# Design review of a minibinder against a head-to-tail stopper

The starting design was an 81-residue helical minibinder modelled against the head-to-tail stopper from Pseudonocardiaceae. The structures, and every effect on binding, came from computational prediction and were not measured.

Target sequence: MIPEGLAGQVLTVSRPAGTNRYGDPLPPTEHEIPGCVLAPGGSTEDTDSADQVTARMTVYTGPEADVLATDRIVLPDGTHWAVTGGPQRYLSPFVPGSGVCVINLERVTG

Starting binder sequence: SALEAVEKAIRILKNNPGSKLFLNAIGAKLYILMEEGLLDEKIIDEITEVIRKRRGKSDEEKKEALIERLEEYKKRIEENQ

Computed backbone of the complex, before any changes:
């Protein structure tokens, strides 16, 4: 925890739990990632089909954030966003615990 | 590219003075530049100034570690000229 009152946001990760041995979907699991900074618009402007509107968001968080390419991120407004391209981790081995994880998100609306 | 992504992160994080991630992203940029052989004296001086201007005290150990590493690398460059 950052004791100086200027911490980033806490986001929820919703993780698919797979299926049981009969193929039935299990409920997703949830956990939190702290210290996130949100940037609307994202780092790329990919266009989907011309009939869809895609919202993009980029999340910056710690290098060891527990996020997978198949996760969904729940933002503070309760919206569920898909991780695109997987989490991108940029590490710095000469300063312990340093580096950053970049998580690109999208949500199709329309 | 990795460098473009980390530089974008740095621009966003510069404007979030409470986040510990700014110096983390600077460290990632330094590592990328070192691995690509692109870290020269001018870039070292520029990055050192950016680190020194960072507001907030919560990252002081990280500031000192980054500056020491940059000064060490700058000395190596000067010795090889």
């Amino acid at each position: 925890m950052i004791p100086e009152g200027l911490a980033g946001q806490v986001l929820t990760v919703s993780r698919p739990a797979g299926t049981n041995r009969y193929g039935d979907p299990l409920p997703p699991t949830e956990h939190e990632i702290p210290g996130c900074v949100l940037a609307p618009g994202g780092s790329t402007e990919d266009t989907d089909s011309a009939d869809q509107v895609t919202a993009r968001m980029t999340v910056y968080t710690g290098p060891e954030a527990d996020v997978l390419a198949t996760d969904r991120i729940v933002l503070p407004d309760g919206t569920h966003w898909a991780v695109t391209g997987g989490p991108q981790r940029y590490l710095s081995p000469f300063v312990p615990g340093s580096g950053v994880c970049v998580i690109n998100l999208e949500r199709v609306t329309g | 590219s990795a460098l473009e992504a980390v530089e974008k992160a740095i621009r966003i994080l510069k404007n979030n003075p409470g986040s510990k991630l700014f110096l983390n992203a600077i460290g990632a940029k330094l590592y990328i530049l070192m691995e690509e052989g692109l870290l020269d004296e001018k870039i070292i001086d520029e990055i050192t100034e950016v680190i020194r201007k960072r507001r907030g005290k919560s990252d002081e150990e990280k500031k000192e570690a980054l500056i020491e590493r940059l000064e060490e690398y700058k000395k190596r460059i000067e010795e090889n000229q």

Binder helix 1 lay across the target's strands, with A2, A5 and V6 against target Y90, A9 against target Y60, I12 against target A39 and Y60, and L13 against target V37. In helix 2, binder L21 met target Y60 and T61, and binder A28 met target Y90.

The other contacts involved a target loop running from L91 to G99. Binder N24 and the backbone of binder G27 hydrogen-bonded to it, while binder L30, Y31 and, from helix 4, K62, L66 and R69 rested on its P93, F94 and V95.

Each mutant carried one binder replacement and was compared with the parent sequence, meaning the best design up to that point.

## A28Q

With A28Q, the binder was predicted to rank far below the parent sequence. Like the alanine, glutamine in helix 2 lay against target Y90, and it added a hydrogen bond to the backbone of target L91. However, binder A2 and A5 lost contact with that tyrosine, suggesting that the longer side chain crowded helix 1 away.

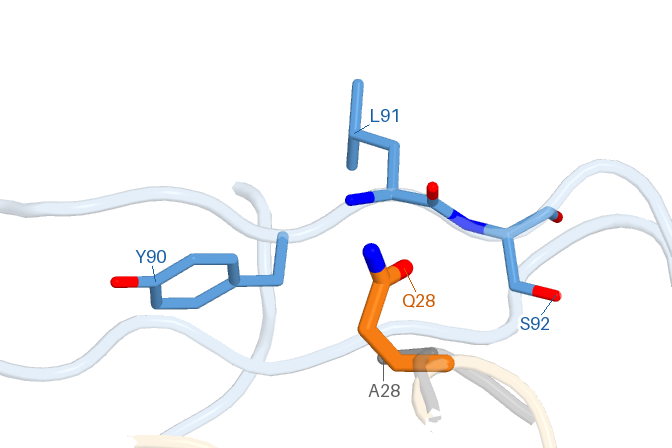
Binder A28Q beside target Y90, L91 and S92, with the old side chain in gray, the new one in orange and target residues in blue. The close-ups each come from a single predicted structure, whose polar contacts are dashed; the description keeps to bonds found in a majority of the models.

## I12L

Predicted binding strength for the I12L mutant was much lower than for the parent sequence. Leucine kept this helix 1 position against target A39 and Y60, but contacts shifted elsewhere. Binder I32 replaced A5 against target Y90, and binder G27 lost its backbone hydrogen bond to target S92. Moving the side-chain branch one carbon outward may have disturbed how the binder sat.

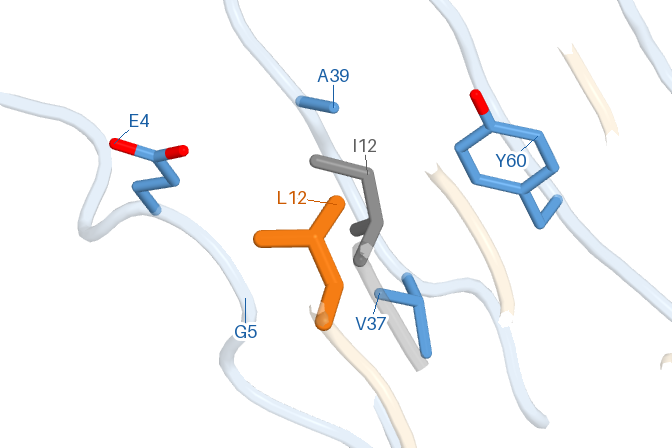
Binder I12L near target V37, A39 and Y60.

## G18R

In the G18R mutant, modelled recognition of the target was about equal to that of the parent sequence. Glycine in this binder loop only grazed target L6, and arginine merely brushed target L6 and A7. The position was probably too peripheral for the added charge to matter.

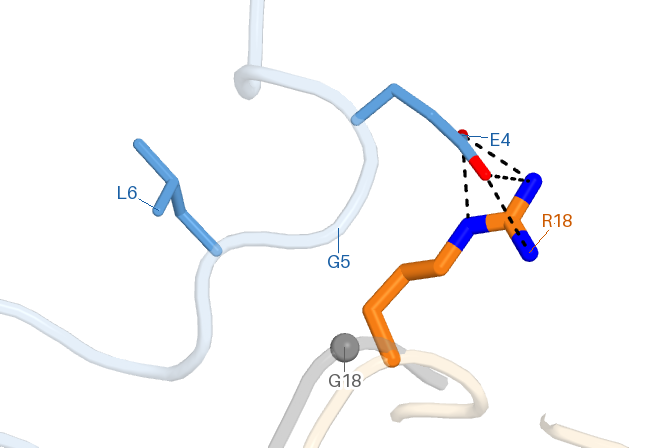
Binder G18R near target E4, G5 and L6.

## A5N

Versus the parent sequence, the A5N mutant was expected to be an equally good binder. Asparagine preserved the alanine's contact from helix 1 to target Y90 and added a hydrogen bond to it. That bond may only have repaid the cost of taking water away from the amide.

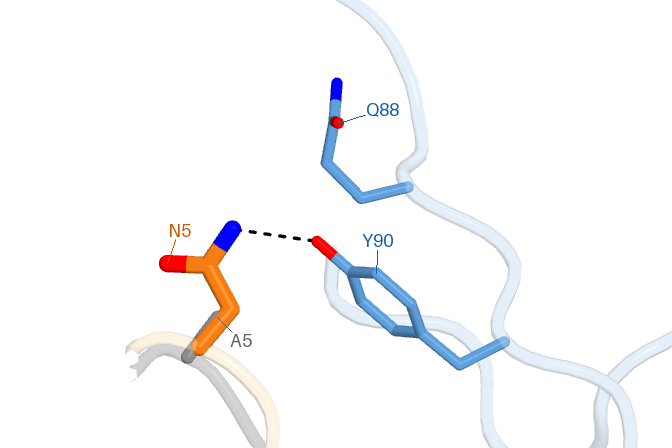
Binder A5N beside target Q88 and Y90.

## I32Y

With I32Y, the binder ranked alongside the parent sequence in the predictions. Isoleucine in helix 2 had scarcely reached target Y90, whereas tyrosine settled against it. With several binder residues already around that ring, further coverage perhaps had little to offer.

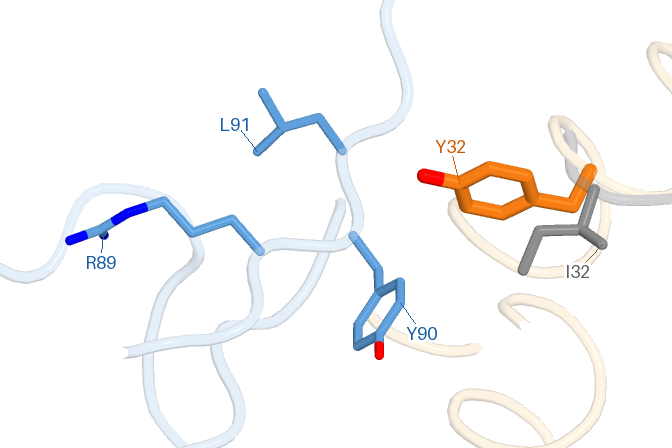
Binder I32Y beside target R89, Y90 and L91.

## N24T

Computed binding strength for the N24T mutant was lower than for the parent sequence. Threonine in helix 2 still lay against target S98 and G99 and hydrogen-bonded to the backbone of G99. The separate backbone-to-backbone bond with that glycine disappeared, so asparagine probably held the two chains in a better geometry.

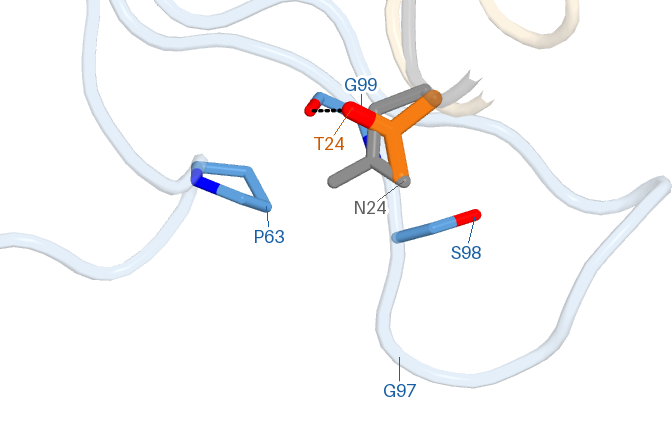
Binder N24T near target G97, S98 and G99.

## Y31I

In the Y31I mutant, predicted recognition was poorer than in the parent sequence. Tyrosine in helix 2 had rested on target P93, while isoleucine touched target S92, P93 and F94. Aromatic faces pair well with proline rings, and the broader aliphatic contact apparently could not substitute for that pairing.

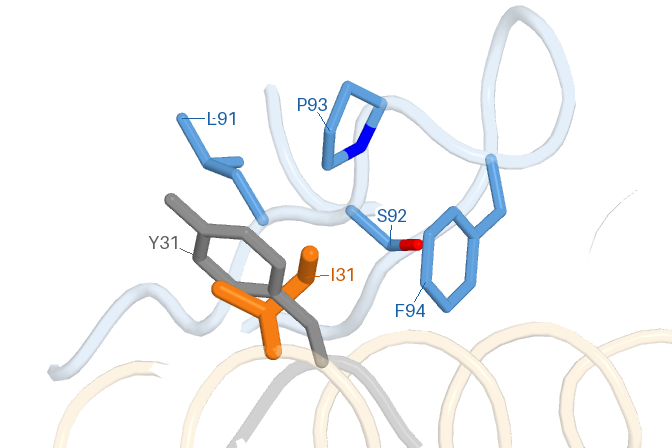
Binder Y31I beside target S92, P93 and F94.

## N16F

Versus the parent sequence, the N16F mutant was predicted to be the stronger binder. Asparagine in the loop after helix 1 had hardly met target V37, but phenylalanine lay against both target L6 and V37. The ring probably extended the interface by covering these nonpolar side chains. N16F was carried forward as the new parent sequence.

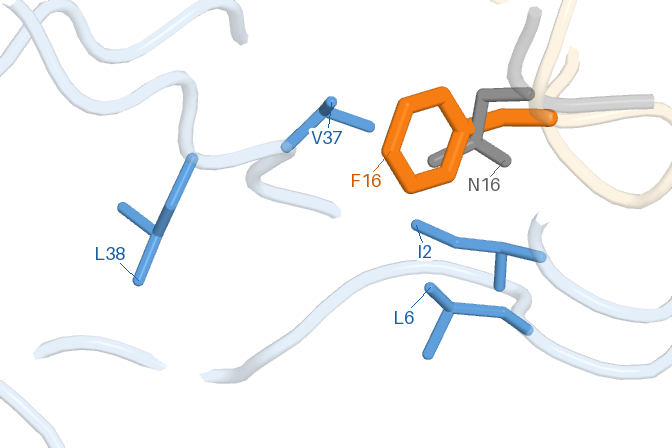
Binder N16F beside target I2, L6, V37 and L38.

## M34R

With M34R, the binder was predicted to fall far below the parent sequence. Methionine in helix 2 had lain against target F94, and the mutant could not be placed on the target with confidence. A charge may have been unwelcome at this nonpolar contact, though there was no reliable structure to show it.

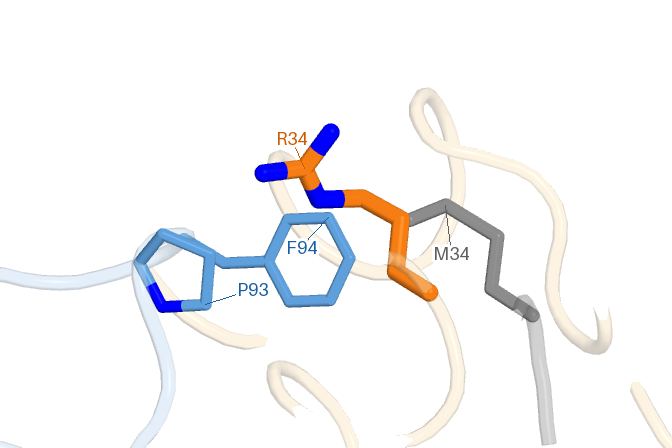
Binder M34R, laid onto the earlier design's pose, near target P93 and F94.

## A9R

Binding strength for the A9R mutant was expected to be much lower than for the parent sequence. Alanine had brought helix 1 against target Y60, and with arginine no dependable binding arrangement emerged. The long, charged side chain plausibly had no room there.

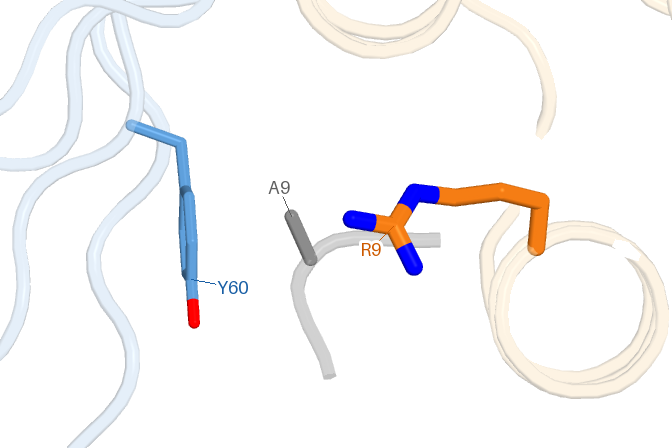
Binder A9R, superimposed on the earlier design's pose, beside target Y60.

## M34F

In the M34F mutant, computed recognition roughly matched that of the parent sequence. Phenylalanine kept the methionine's contact with target F94. Binder Y31 also reached target S92, and binder K62 traded its contact with target V95 for a hydrogen bond to the backbone of target G97. Taken with M34R, this suggested that nonpolar character mattered more here than exact shape.

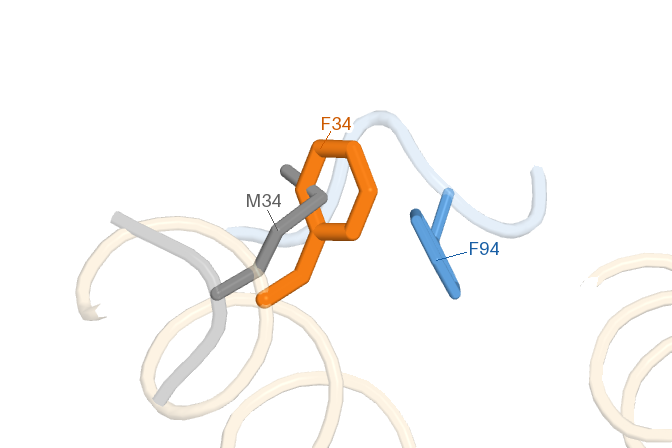
Binder M34F beside target F94.

## V6I

Versus the parent sequence, the V6I mutant was modelled as a comparable binder. Both valine and isoleucine in helix 1 rested on target Y90. The extra carbon apparently fitted without adding anything useful.

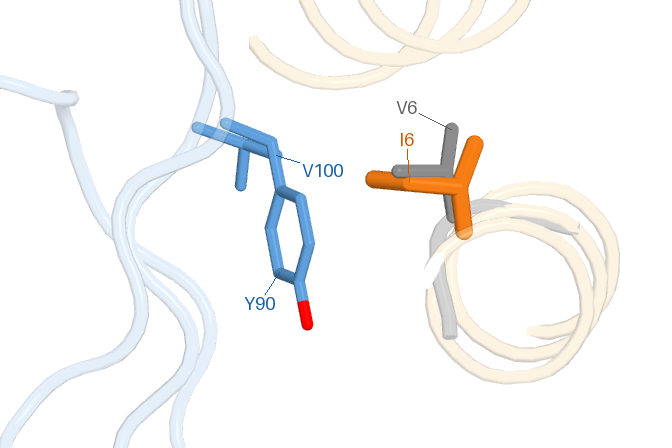
Binder V6I near target Y90 and V100.

## Y31N

With Y31N, the binder's predicted rank was far below that of the parent sequence. Tyrosine had covered target P93, whereas the asparagine mutant yielded no trustworthy complex. Since isoleucine had cost less, this site seemed to favor an aromatic ring, then an aliphatic group, and a small polar group least.

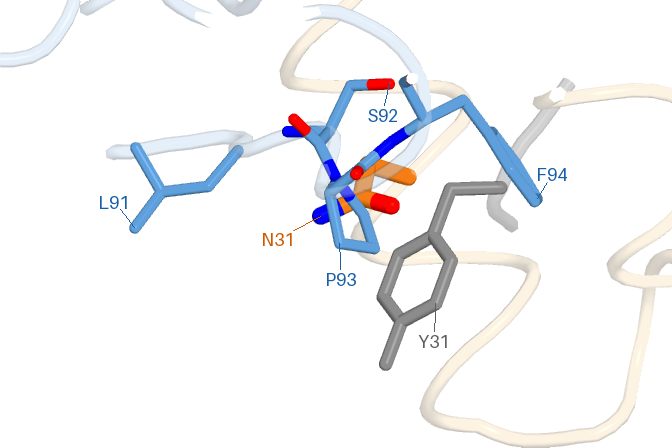
Binder Y31N, placed on the earlier design's pose, near target S92, P93 and F94.

## L21F

Modelled binding strength for the L21F mutant was lower than for the parent sequence. Phenylalanine in helix 2 kept the leucine's contacts with target Y60 and T61 and extended to target G62. Binder L13 came against target Y60, while binder L66 left target V95. The larger ring may have nudged the binder out of its best fit.

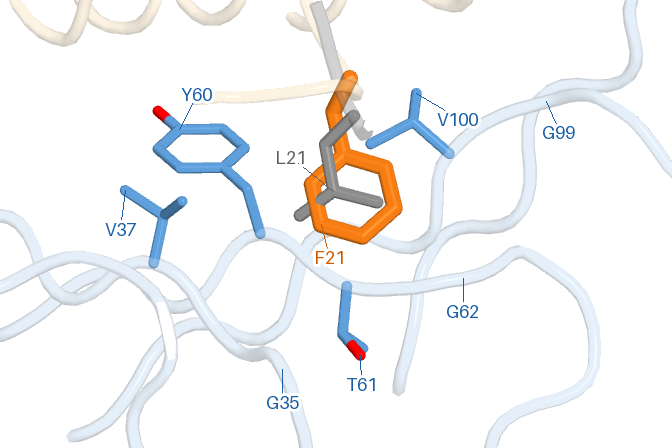
Binder L21F beside target Y60, T61 and G62.

## L13A

In the L13A mutant, predicted recognition was far poorer than in the parent sequence. Leucine in helix 1 had covered target V37, but alanine made no consistent contact. Binder L21 gained target V37 and gave up target T61, as though shifting into the gap. The leucine's nonpolar bulk was probably needed to fill this space.

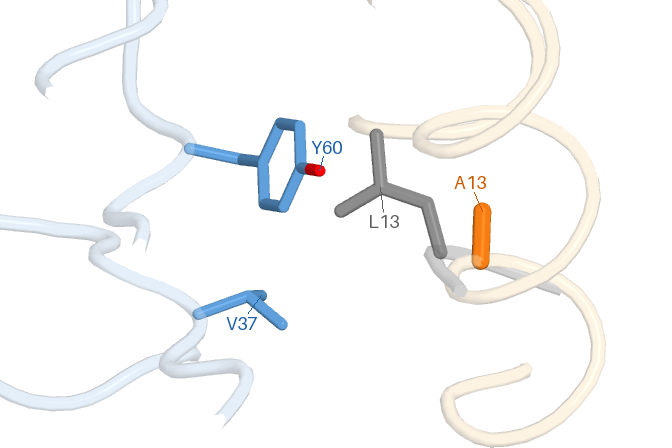
Binder L13A near target V37 and Y60.

## L21M

Versus the parent sequence, the L21M mutant was predicted to be a much weaker binder. Methionine touched target T61 and G62 but lost the leucine's contact with target Y60, which binder L13 picked up. Both replacements at position 21 reached toward target G62 and fared worse, suggesting that compact leucine fitted best. Losing the tyrosine contact may explain methionine's greater cost.

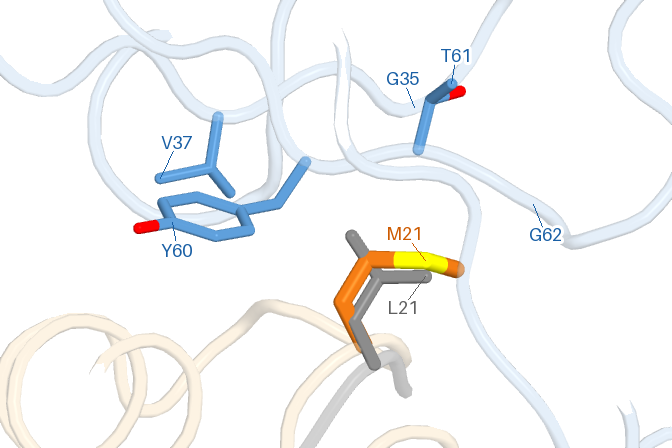
Binder L21M beside target Y60, T61 and G62.

## I67L

With I67L, the binder was predicted to rank above the parent sequence. Neither side chain at this helix 4 position made lasting contact with the target, so the contacts did not explain the gain. Leucine generally suits helices better than isoleucine and might have steadied the binder's fold. I67L joined N16F in the parent sequence.

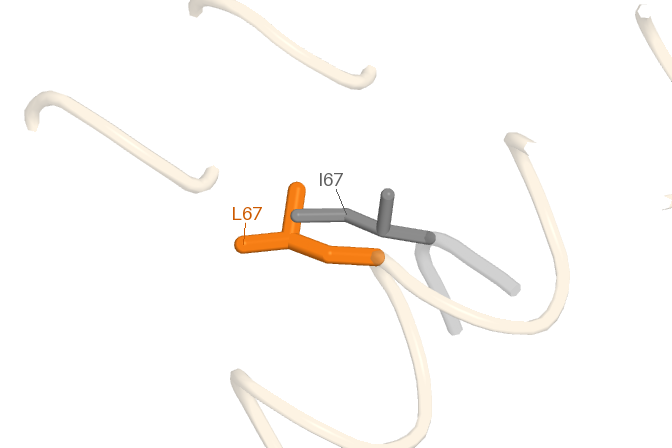
Binder I67L, with no target residue close enough to be drawn.

## S19M

Expected binding strength for the S19M mutant was lower than for the parent sequence. Serine in the binder loop had only skimmed target A7 and V37, while methionine pressed against target L6, G8 and V37. These added contacts did not account for the decline, although methionine may have crowded the patch already covered by binder F16.

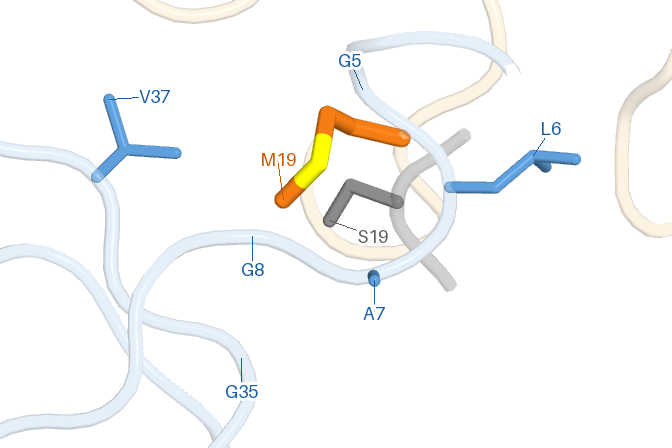
Binder S19M near target L6, A7, G8 and V37.

## I12V

In the I12V mutant, modelled recognition was about equal to that of the parent sequence. Valine retained the isoleucine's contacts with target A39 and Y60. Both residues branch at the beta carbon and leucine does not, so branching near the backbone seemed more important here than length.

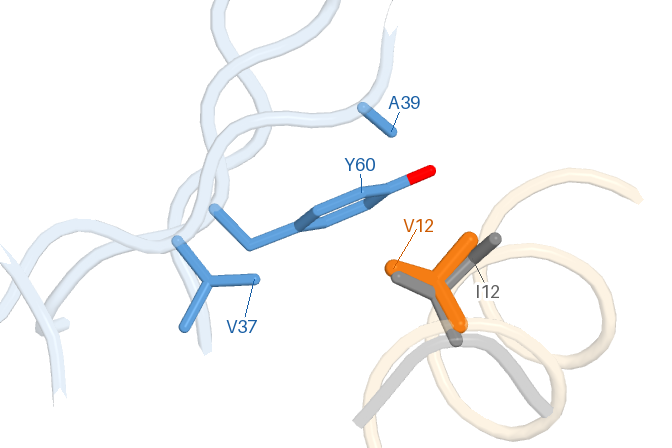
Binder I12V near target V37, A39 and Y60.

## The final design

The best design was N16F+I67L, which was predicted to bind better than the starting design and had a confidently modelled interface.

Final binder sequence: SALEAVEKAIRILKNFPGSKLFLNAIGAKLYILMEEGLLDEKIIDEITEVIRKRRGKSDEEKKEALLERLEEYKKRIEENQ

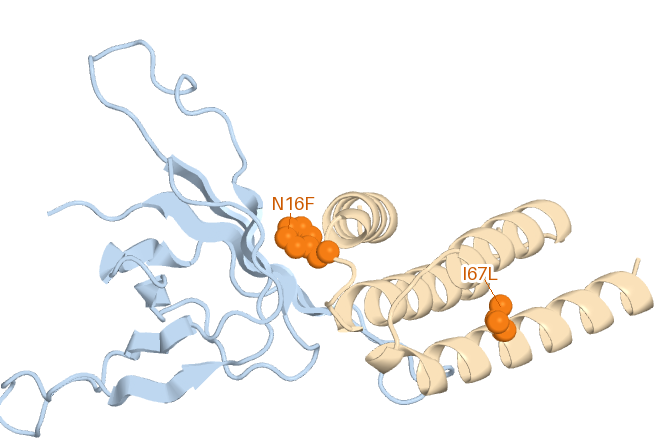
The final complex, with the target in pale blue, the binder in pale orange and the N16F and I67L side chains as orange spheres.

## What this target wants from a binder

The predictions favored a close, largely nonpolar fit over target V37, A39, Y60 and Y90. On the binder, that meant alanine at 9 and 28, a beta-branched residue at 12, and leucine at 13 and 21. Phenylalanine at 16 extended the interface to target L6, and leucine was preferred at 67, away from the target.

Along the target's loop, the predictions favored binder N24 bonded to the backbone of target G99, binder Y31 on target P93, and methionine or phenylalanine at binder position 34 against target F94.

The replacements to avoid were long polar or charged side chains at binder positions 9, 28 and 34, removal of bulk at 13 or the ring at 31, and longer side chains at 19 and 21. Binder positions 5, 6, 18 and 32 tolerated the replacements tried without gaining from them. An extra contact or hydrogen bond often brought no predicted benefit, and preserving the existing fit appeared to matter more.